Student: The target is an HPt domain-containing protein from Paraglaciecola, possibly just one domain of it. The nanobody's site spans an N-terminal loop and strand plus neighbouring helices.

Target sequence: MNQDPIIFDVGFALRQFSGNESLLVKMLGKFNEQYQGVEETLVSDIRLQNLDAVRQQVHTIKGVSGNLGMIALHQASRDFEAKIKSEAPETLNCNQYISVLKQTLTMTNEYANTVQSADAATSNAAQGEVNPQGKQELLKALKRNEFITPDKLEQYIRDCALDNDTQSALRNAIDDLDYPAAIALLE

Starting nanobody: QVQLQESGGGLVMTGGSLRLSCAVSGRLGRFVAKAWFRQAPGKEREFVSGMNLFGGDTYSADSVKDRFTISRDKTKNTVYLQMNSLKPEDTAVYYCAATHVMRRKPSEHLYNADYWGQGTQVTVSS

Here is the predicted structure of the unmutated complex.
């Protein structure tokens, strides 16, 4: 049975970045900047029969899309790379590939914009109300995507002097590797 | 430890209305779609209505599309199902579901939801 393909697996992508949603959003932005307008390059290279350049570009997109959870684009890149190797140059057509690429850029940009709007609303952090060294060390570890052991987490919690509901939310976020959520609780 | 919790079920007469709510506790990344399903005694679970949380697209099963409306409160991370003109055939346990996966067709990724609530009973009497 044919299924509608996965465009963007947000859960997978977040796990690849250890829950660092800000870093994921940054990498999605770099992907969009890198490949915005790439269809013109692909069409031109096919017309000029620069097929090694086309294949190299598609191969790179295949690798990056796989790491970013862009499932449909990864599969389309694999399929198109195979077509470049096996079909006559005059029959090669990139329109379907470009359609998947554009859809991927559109949907991942929608995700990134939604996250950025939420982050702008919560950028202010309370300072000086708790042990500032302990809180700042935890924020550094979260922003650097460092692994936090259970023992280290309990030490940080003692230093931050958080209420019980916030402590529970922080433990859950860090246990689930949702570091952006943990950062939001501390800022 | 993401948990989905339905509320708002109950007993109502034919032709009446109910509003179901689905609240999320805990965080495991960002959900991209949520849906309502229902299961009547002795029947398979069926899709009722779903929403893509990016872009706001909604989809409903043909049997309910003129009577049920899905909506959200963006600030409370809560999804609602407004059920109007209820019929005895709508009697079921209603489940909330959520997913992290974006697909081109929201209805399809709603069938493959990763998280489910425990359900709330809706009973429509003559």
């Amino acid at each position: 049975m044919n299924q509608d393909p996965i465009i963007f697996d947000v859960g997978f992508a977040l796990r690849q970045f250890s829950g660092n949603e800000s870093l994921l959003v940054k990498m999605l932005g770099k992907f969009n900047e890198q490949y915005q307008g790439v269809e013109e390059t692909l069409v031109s290279d096919i017309r000029l029969q620069n097929l090694d350049a086309v294949r190299q570009q598609v191969h790179t997109i295949k690798g990056v899309s796989g790491n970013l959870g862009m499932i449909a684009l990864h599969q389309a890149s694999r399929d198109f790379e195979a077509k470049i190797k096996s079909e006559a140059p005059e029959t090669l057509n990139c329109n379907q590939y470009i359609s998947v690429l554009k859809q991927t850029l559109t949907m991942t940009n929608e995700y990134a914009n939604t996250v950025q709007s939420a982050d702008a609303a919560t950028s202010n952090a309370a300072q000086g109300e708790v042990n500032p060294q302990g809180k700042q060390e935890l924020l550094k570890a979260l922003k650097r995507n460092e692994f936090i052991t259970p023992d280290k987490l309990e030490q940080y919690i003692r230093d931050c002097a958080l209420d019980n509901d916030t402590q529970s939310a922080l433990r859950n976020a860090i246990d689930d590797l949702d570091y952006p959520a943990a950062i939001a609780l501390l800022e | 430890q993401v948990q989905l919790q339905e509320s708002g079920g109950g007993l109502v007469m034919t032709g009446g209305s109910l509003r179901l709510s689905c609240a999320v506790s805990g965080r495991l990344g960002r959900f991209v779609a949520k849906a309502w399903f229902r299961q009547a005694p002795g029947k398979e679970r069926e899709f009722v209505s779903g929403m893509n949380l990016f872009g706001g697209d909604t989809y409903s099963a043909d049997s309910v599309k003129d009577r049920f409306t899905i909506s959200r409160d963006k600030t409370k991370n809560t999804v609602y199902l407004q059920m109007n003109s209820l019929k005895p055939e709508d009697t079921a346990v209603y489940y909330c579901a959520a997913t992290h996966v974006m697909r081109r067709k929201p209805s399809e990724h709603l069938y493959n939801a990763d998280y489910w609530g425990q359900g709330t009973q809706v009973t429509v009497s003559s």

How does the binder sit there?

Tutor: Its CDR3 pairs backbone to backbone with target I7, F8 and V10, while CDR1 and CDR2 lean on the helices. Numbering is sequential along each chain, not by an antibody scheme. All structures and binding effects here are computed estimates that experiments would have to confirm.

Student: What about L28K? The binder's L28, in CDR1, makes no lasting target contact.

Tutor: It is predicted to be neutral, so the starting design remains the current lead. The lysine finds no steady partner either. Binder R104 and K105 lose backbone hydrogen bonds to target D4, at no apparent cost.

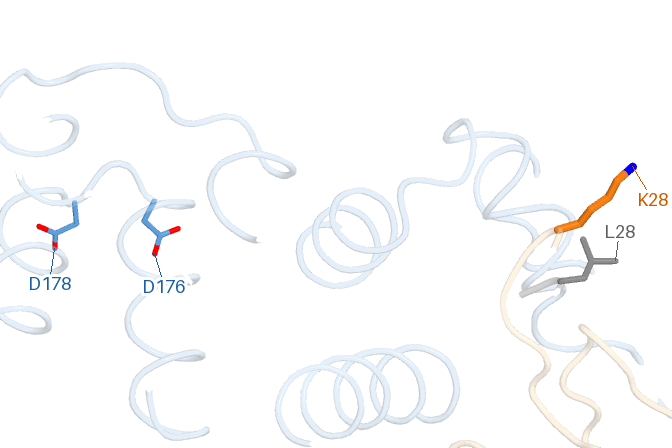
L28K with target D176 and D178, showing the old side chain in gray, the new one in orange and target residues in blue. In every panel, a dashed line is a polar contact in that particular model; the text follows the consensus of the predictions, so the two can differ.

Student: And R27D/H100L? R27 in CDR1 has no steady contact, while H100 in CDR3 touches target G11 and shares a backbone hydrogen bond with V10.

Tutor: The modelled interface improves, and this mutant becomes the current lead. D27 stays out of contact, whereas L100 keeps histidine's interactions and also packs against V10. That hydrophobic contact is a plausible reason, though the two swaps aren't separated.

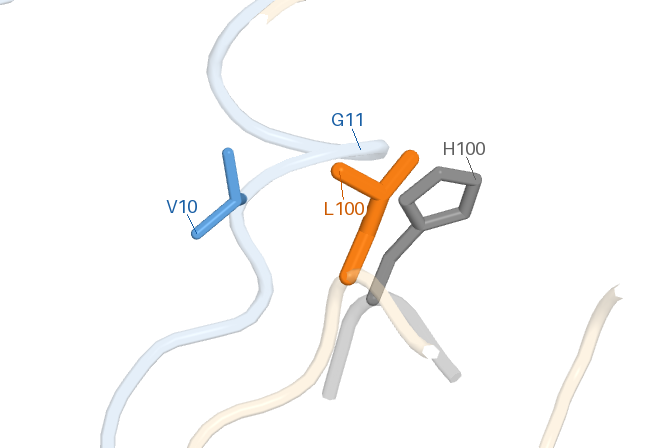
H100L beside target V10 and G11.

Student: F31 in CDR1 has no regular partner on the target. What does F31R do?

Tutor: It is predicted to impair binding. R31 forms salt bridges with target E21 and D119 and touches V115, but the pose shifts and binder R30 loses E21 and V115. The new arginine seems to displace its neighbour rather than add to it.

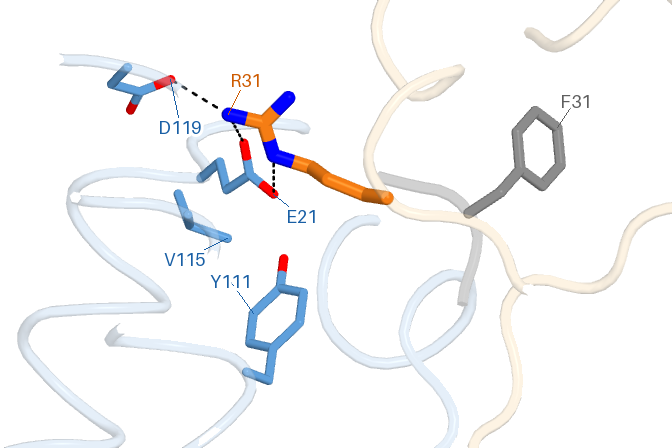
F31R with target E21, Y111, V115 and D119.

Student: Suppose the lead takes L100F, replacing the leucine that rests on target V10 and G11.

Tutor: That ranks worse. Phenylalanine keeps the backbone bond and G11 but no longer packs on V10, so its extra bulk apparently buys nothing here.

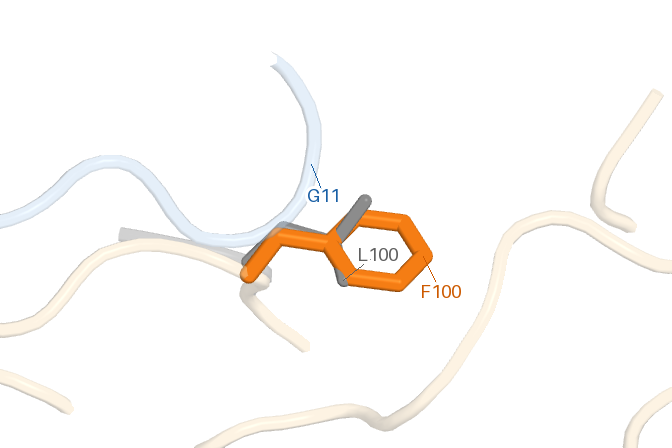
L100F near target G11, with the old binder laid onto the new pose.

Student: What of R103F/R104K in CDR3? R103 hydrogen-bonds to the backbone of target D4 and touches I6; R104 makes a salt bridge with D4 and touches Q103.

Tutor: The pair is predicted to be damaging, and no reliable binding pose emerges. Phenylalanine's side chain cannot donate the hydrogen bond, which may matter, but neither swap can be blamed individually.

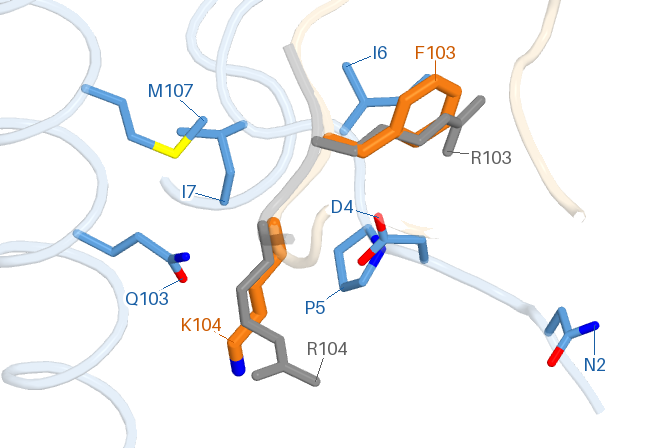
R103F/R104K among target D4, P5, I6, I7 and Q103.

Student: In CDR2, the lead's F54 lies against target Y111 and T114. How does F54I fare?

Tutor: It is predicted to be beneficial and joins the current lead. I54 holds both contacts and also packs on E110. A compact, branched hydrophobic side chain probably fits this helix face more snugly than a flat ring.

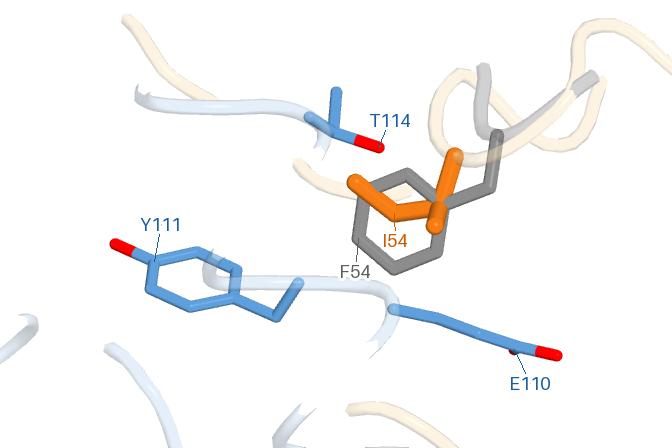
F54I against target E110, Y111 and T114.

Student: How about L100P/Y111F? L100 packs on target V10 and G11, and the binder's own Y111, in CDR3, has no steady contact.

Tutor: The modelled interface deteriorates. P100 retains the backbone bond to V10 but loses both packing contacts, and F111 remains unengaged. Binder R30 picks up V10 while losing V115 and its salt bridge to D119. Proline's short reach may contribute, though it isn't isolated.

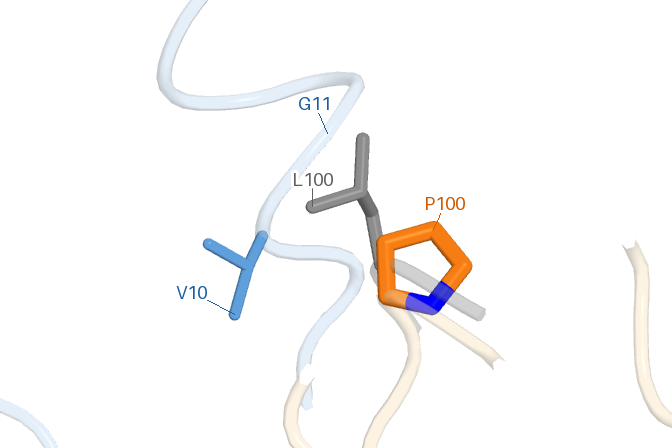
L100P next to target V10 and G11.

Student: Does L100I differ from the leucine that covers V10 and G11? They are isomers.

Tutor: Yes, the swap is predicted to be deleterious. Only the backbone bond survives. Isoleucine branches closer to the backbone, which likely keeps it from lying across those target residues. Shape seems to count as well as hydrophobicity.

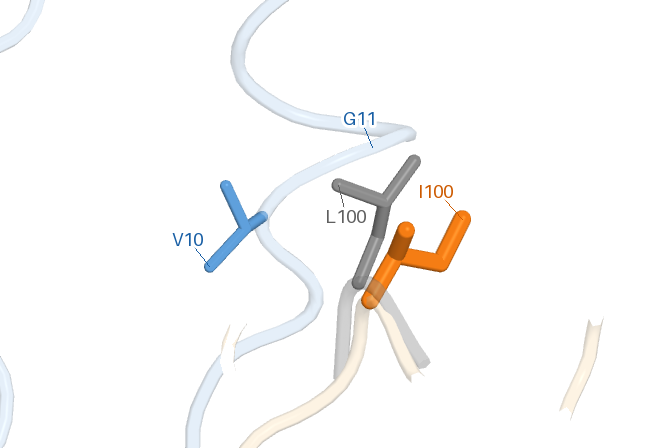
L100I beside target V10 and G11.

Student: And I54E/L100I? I54 touches target E110, Y111 and T114, and L100 touches V10 and G11.

Tutor: This ranks far worse, with no dependable pose. L100I alone costs less, which implicates the glutamate. It would put a negative charge near target E110, where a nonpolar side chain sits in the lead.

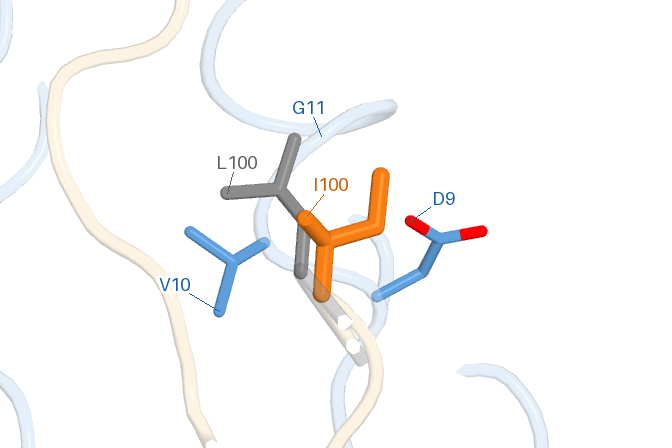
The L100I swap of this mutant, with target D9, V10 and G11.

Student: What happens with R103L, at the arginine that bonds to the target's D4 backbone and touches I6?

Tutor: Binding is predicted to be impaired. Leucine still packs on I6, but the hydrogen bond is gone. Together with the phenylalanine mutant, this suggests the position needs a polar tip as well as a greasy stem.

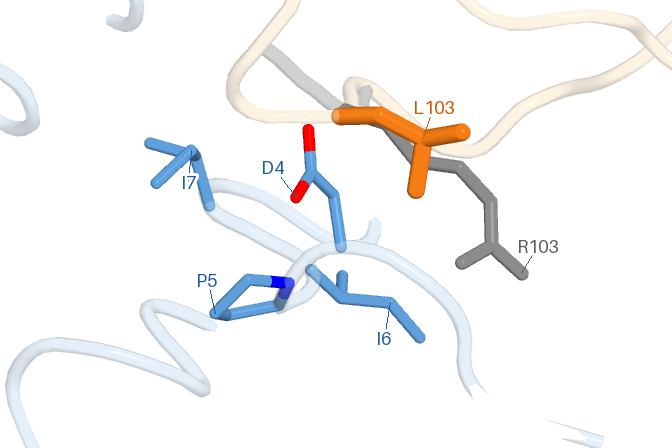
R103L near target D4, P5, I6 and I7, with the old binder laid onto the new pose.

Student: H109 in CDR3 makes no persistent contact. What does H109Q change?

Tutor: It is predicted to be tolerated, ranking about level, so the lead stands. Glutamine doesn't engage the target either. Binder R104 gains a backbone hydrogen bond to D4, without evident benefit.

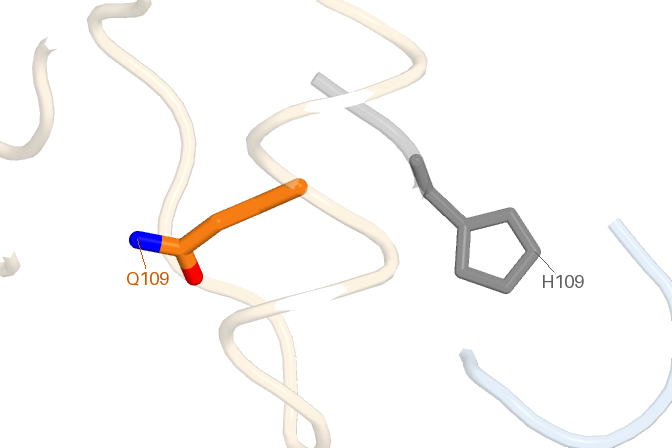
H109Q, with the old binder laid onto the new pose and no target residue close enough to draw.

Student: Take I54N/V101K. I54 sits on target E110, Y111 and T114, while V101 in CDR3 sits on I6.

Tutor: The combination is predicted to be damaging. The pose shifts, and N54 only grazes T114, while K101 keeps I6 and reaches D9. Lost hydrophobic packing at 54 would agree with the glutamate result, but the lysine could share responsibility.

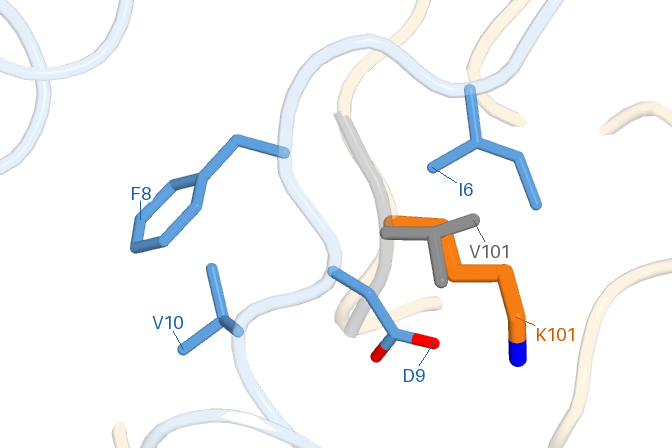
V101K with target I6, F8, D9 and V10.

Student: L53 in CDR2 just brushes target T114. What about L53P?

Tutor: It is predicted to be strongly deleterious, and no convincing pose is found. So faint a contact can't explain that. Proline may distort the loop that presents I54.

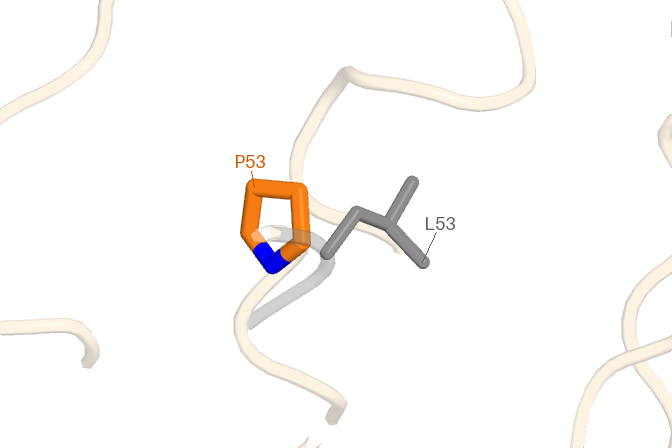
L53P laid onto the earlier design's pose, with no target residue close enough to draw.

Student: And V32L/L100I? V32 in CDR1 lightly touches target V10 and Y111, and L100 packs on V10 and G11.

Tutor: The modelled interface deteriorates sharply, leaving no trustworthy pose. The drop exceeds that of L100I alone, so V32L probably adds harm, perhaps because the larger leucine crowds the space beside V10.

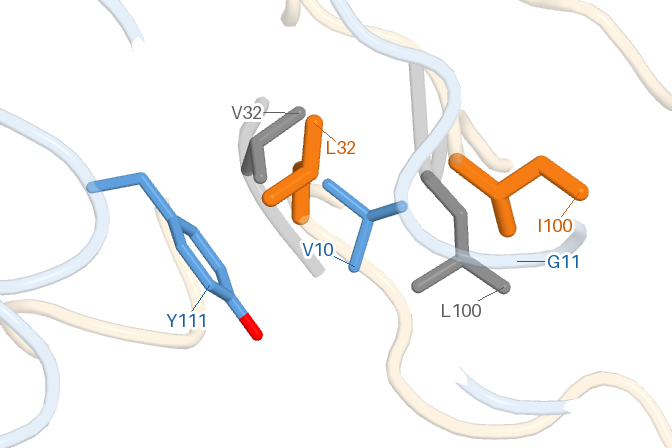
V32L/L100I with target V10, G11 and Y111.

Student: What does L53T do, given leucine's glancing contact with target T114?

Tutor: It ranks worse. Threonine makes no steady contact, and that small loss explains little. As with proline, the effect may be indirect, with leucine helping to hold CDR2 in shape.

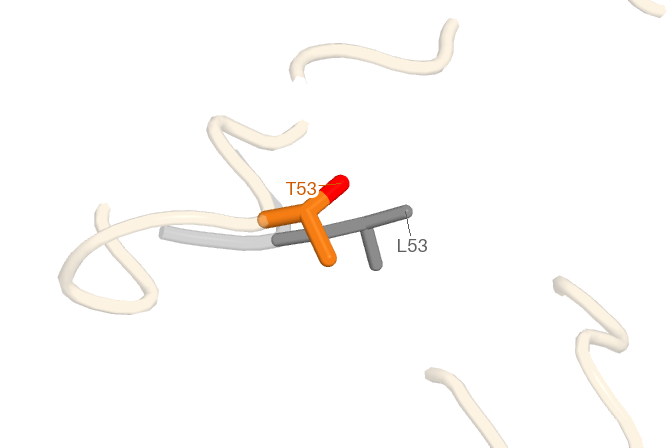
L53T, with no target residue close enough to draw.

Student: How does L100Y/R104A fare? L100 covers target V10 and G11, and R104 leans on Q103.

Tutor: It is predicted to be advantageous and becomes the current lead. Y100 keeps leucine's interactions and extends to L14. A104 leaves Q103, settles against D4, P5 and I7, and forms a backbone hydrogen bond with P5. Binder R30 and V32 also gain contact with the target.

Alanine may let the loop lie closer and lengthen the backbone pairing. Neither swap is isolated, and since phenylalanine at 100 ranks worse, an aromatic ring alone is unlikely to be the explanation.

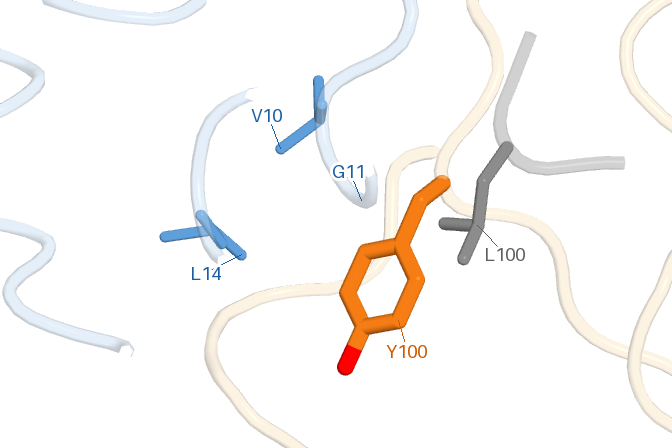
L100Y against target V10, G11 and L14.

Student: Which design is best overall?

Tutor: That last mutant, which carries R27D/F54I/H100Y/R104A relative to the start. It ranks far better than the starting nanobody, and its predicted interface is moderately confident.

Final sequence: QVQLQESGGGLVMTGGSLRLSCAVSGDLGRFVAKAWFRQAPGKEREFVSGMNLIGGDTYSADSVKDRFTISRDKTKNTVYLQMNSLKPEDTAVYYCAATYVMRAKPSEHLYNADYWGQGTQVTVSS

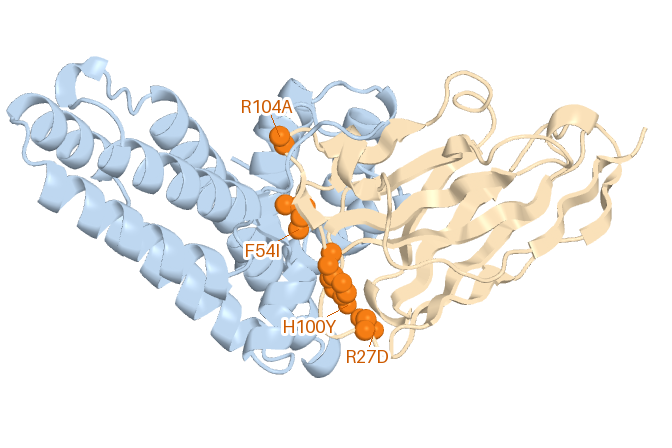
The whole final complex, with the target pale blue, the binder pale orange and side chains that differ from the start as orange spheres.

Student: So what does this target want from a binder?

Tutor: The predictions favor a CDR3 that pairs with the target's N-terminal backbone, through A104 to P5, M102 to I7 and F8, and Y100 to V10. M102 also packs on F8, V10 and M107. Position 100 does best with a side chain that lies across V10 and G11: leucine, or tyrosine alongside alanine at 104. At 103 they favor arginine, which both touches I6 and bonds to the D4 backbone.

On the helices, they favor a compact hydrophobic residue at 54 against target E110, Y111 and T114, with leucine kept at 53 and valine at 32. R30 supplies the positive charge for target E21 and D119.

They disfavor a competing arginine at 31, proline or threonine at 53, phenylalanine or isoleucine at 100, and a purely hydrophobic residue at 103. Polar residues at 54, leucine at 32 and proline at 100 also look unfavorable, though that evidence comes only from paired swaps.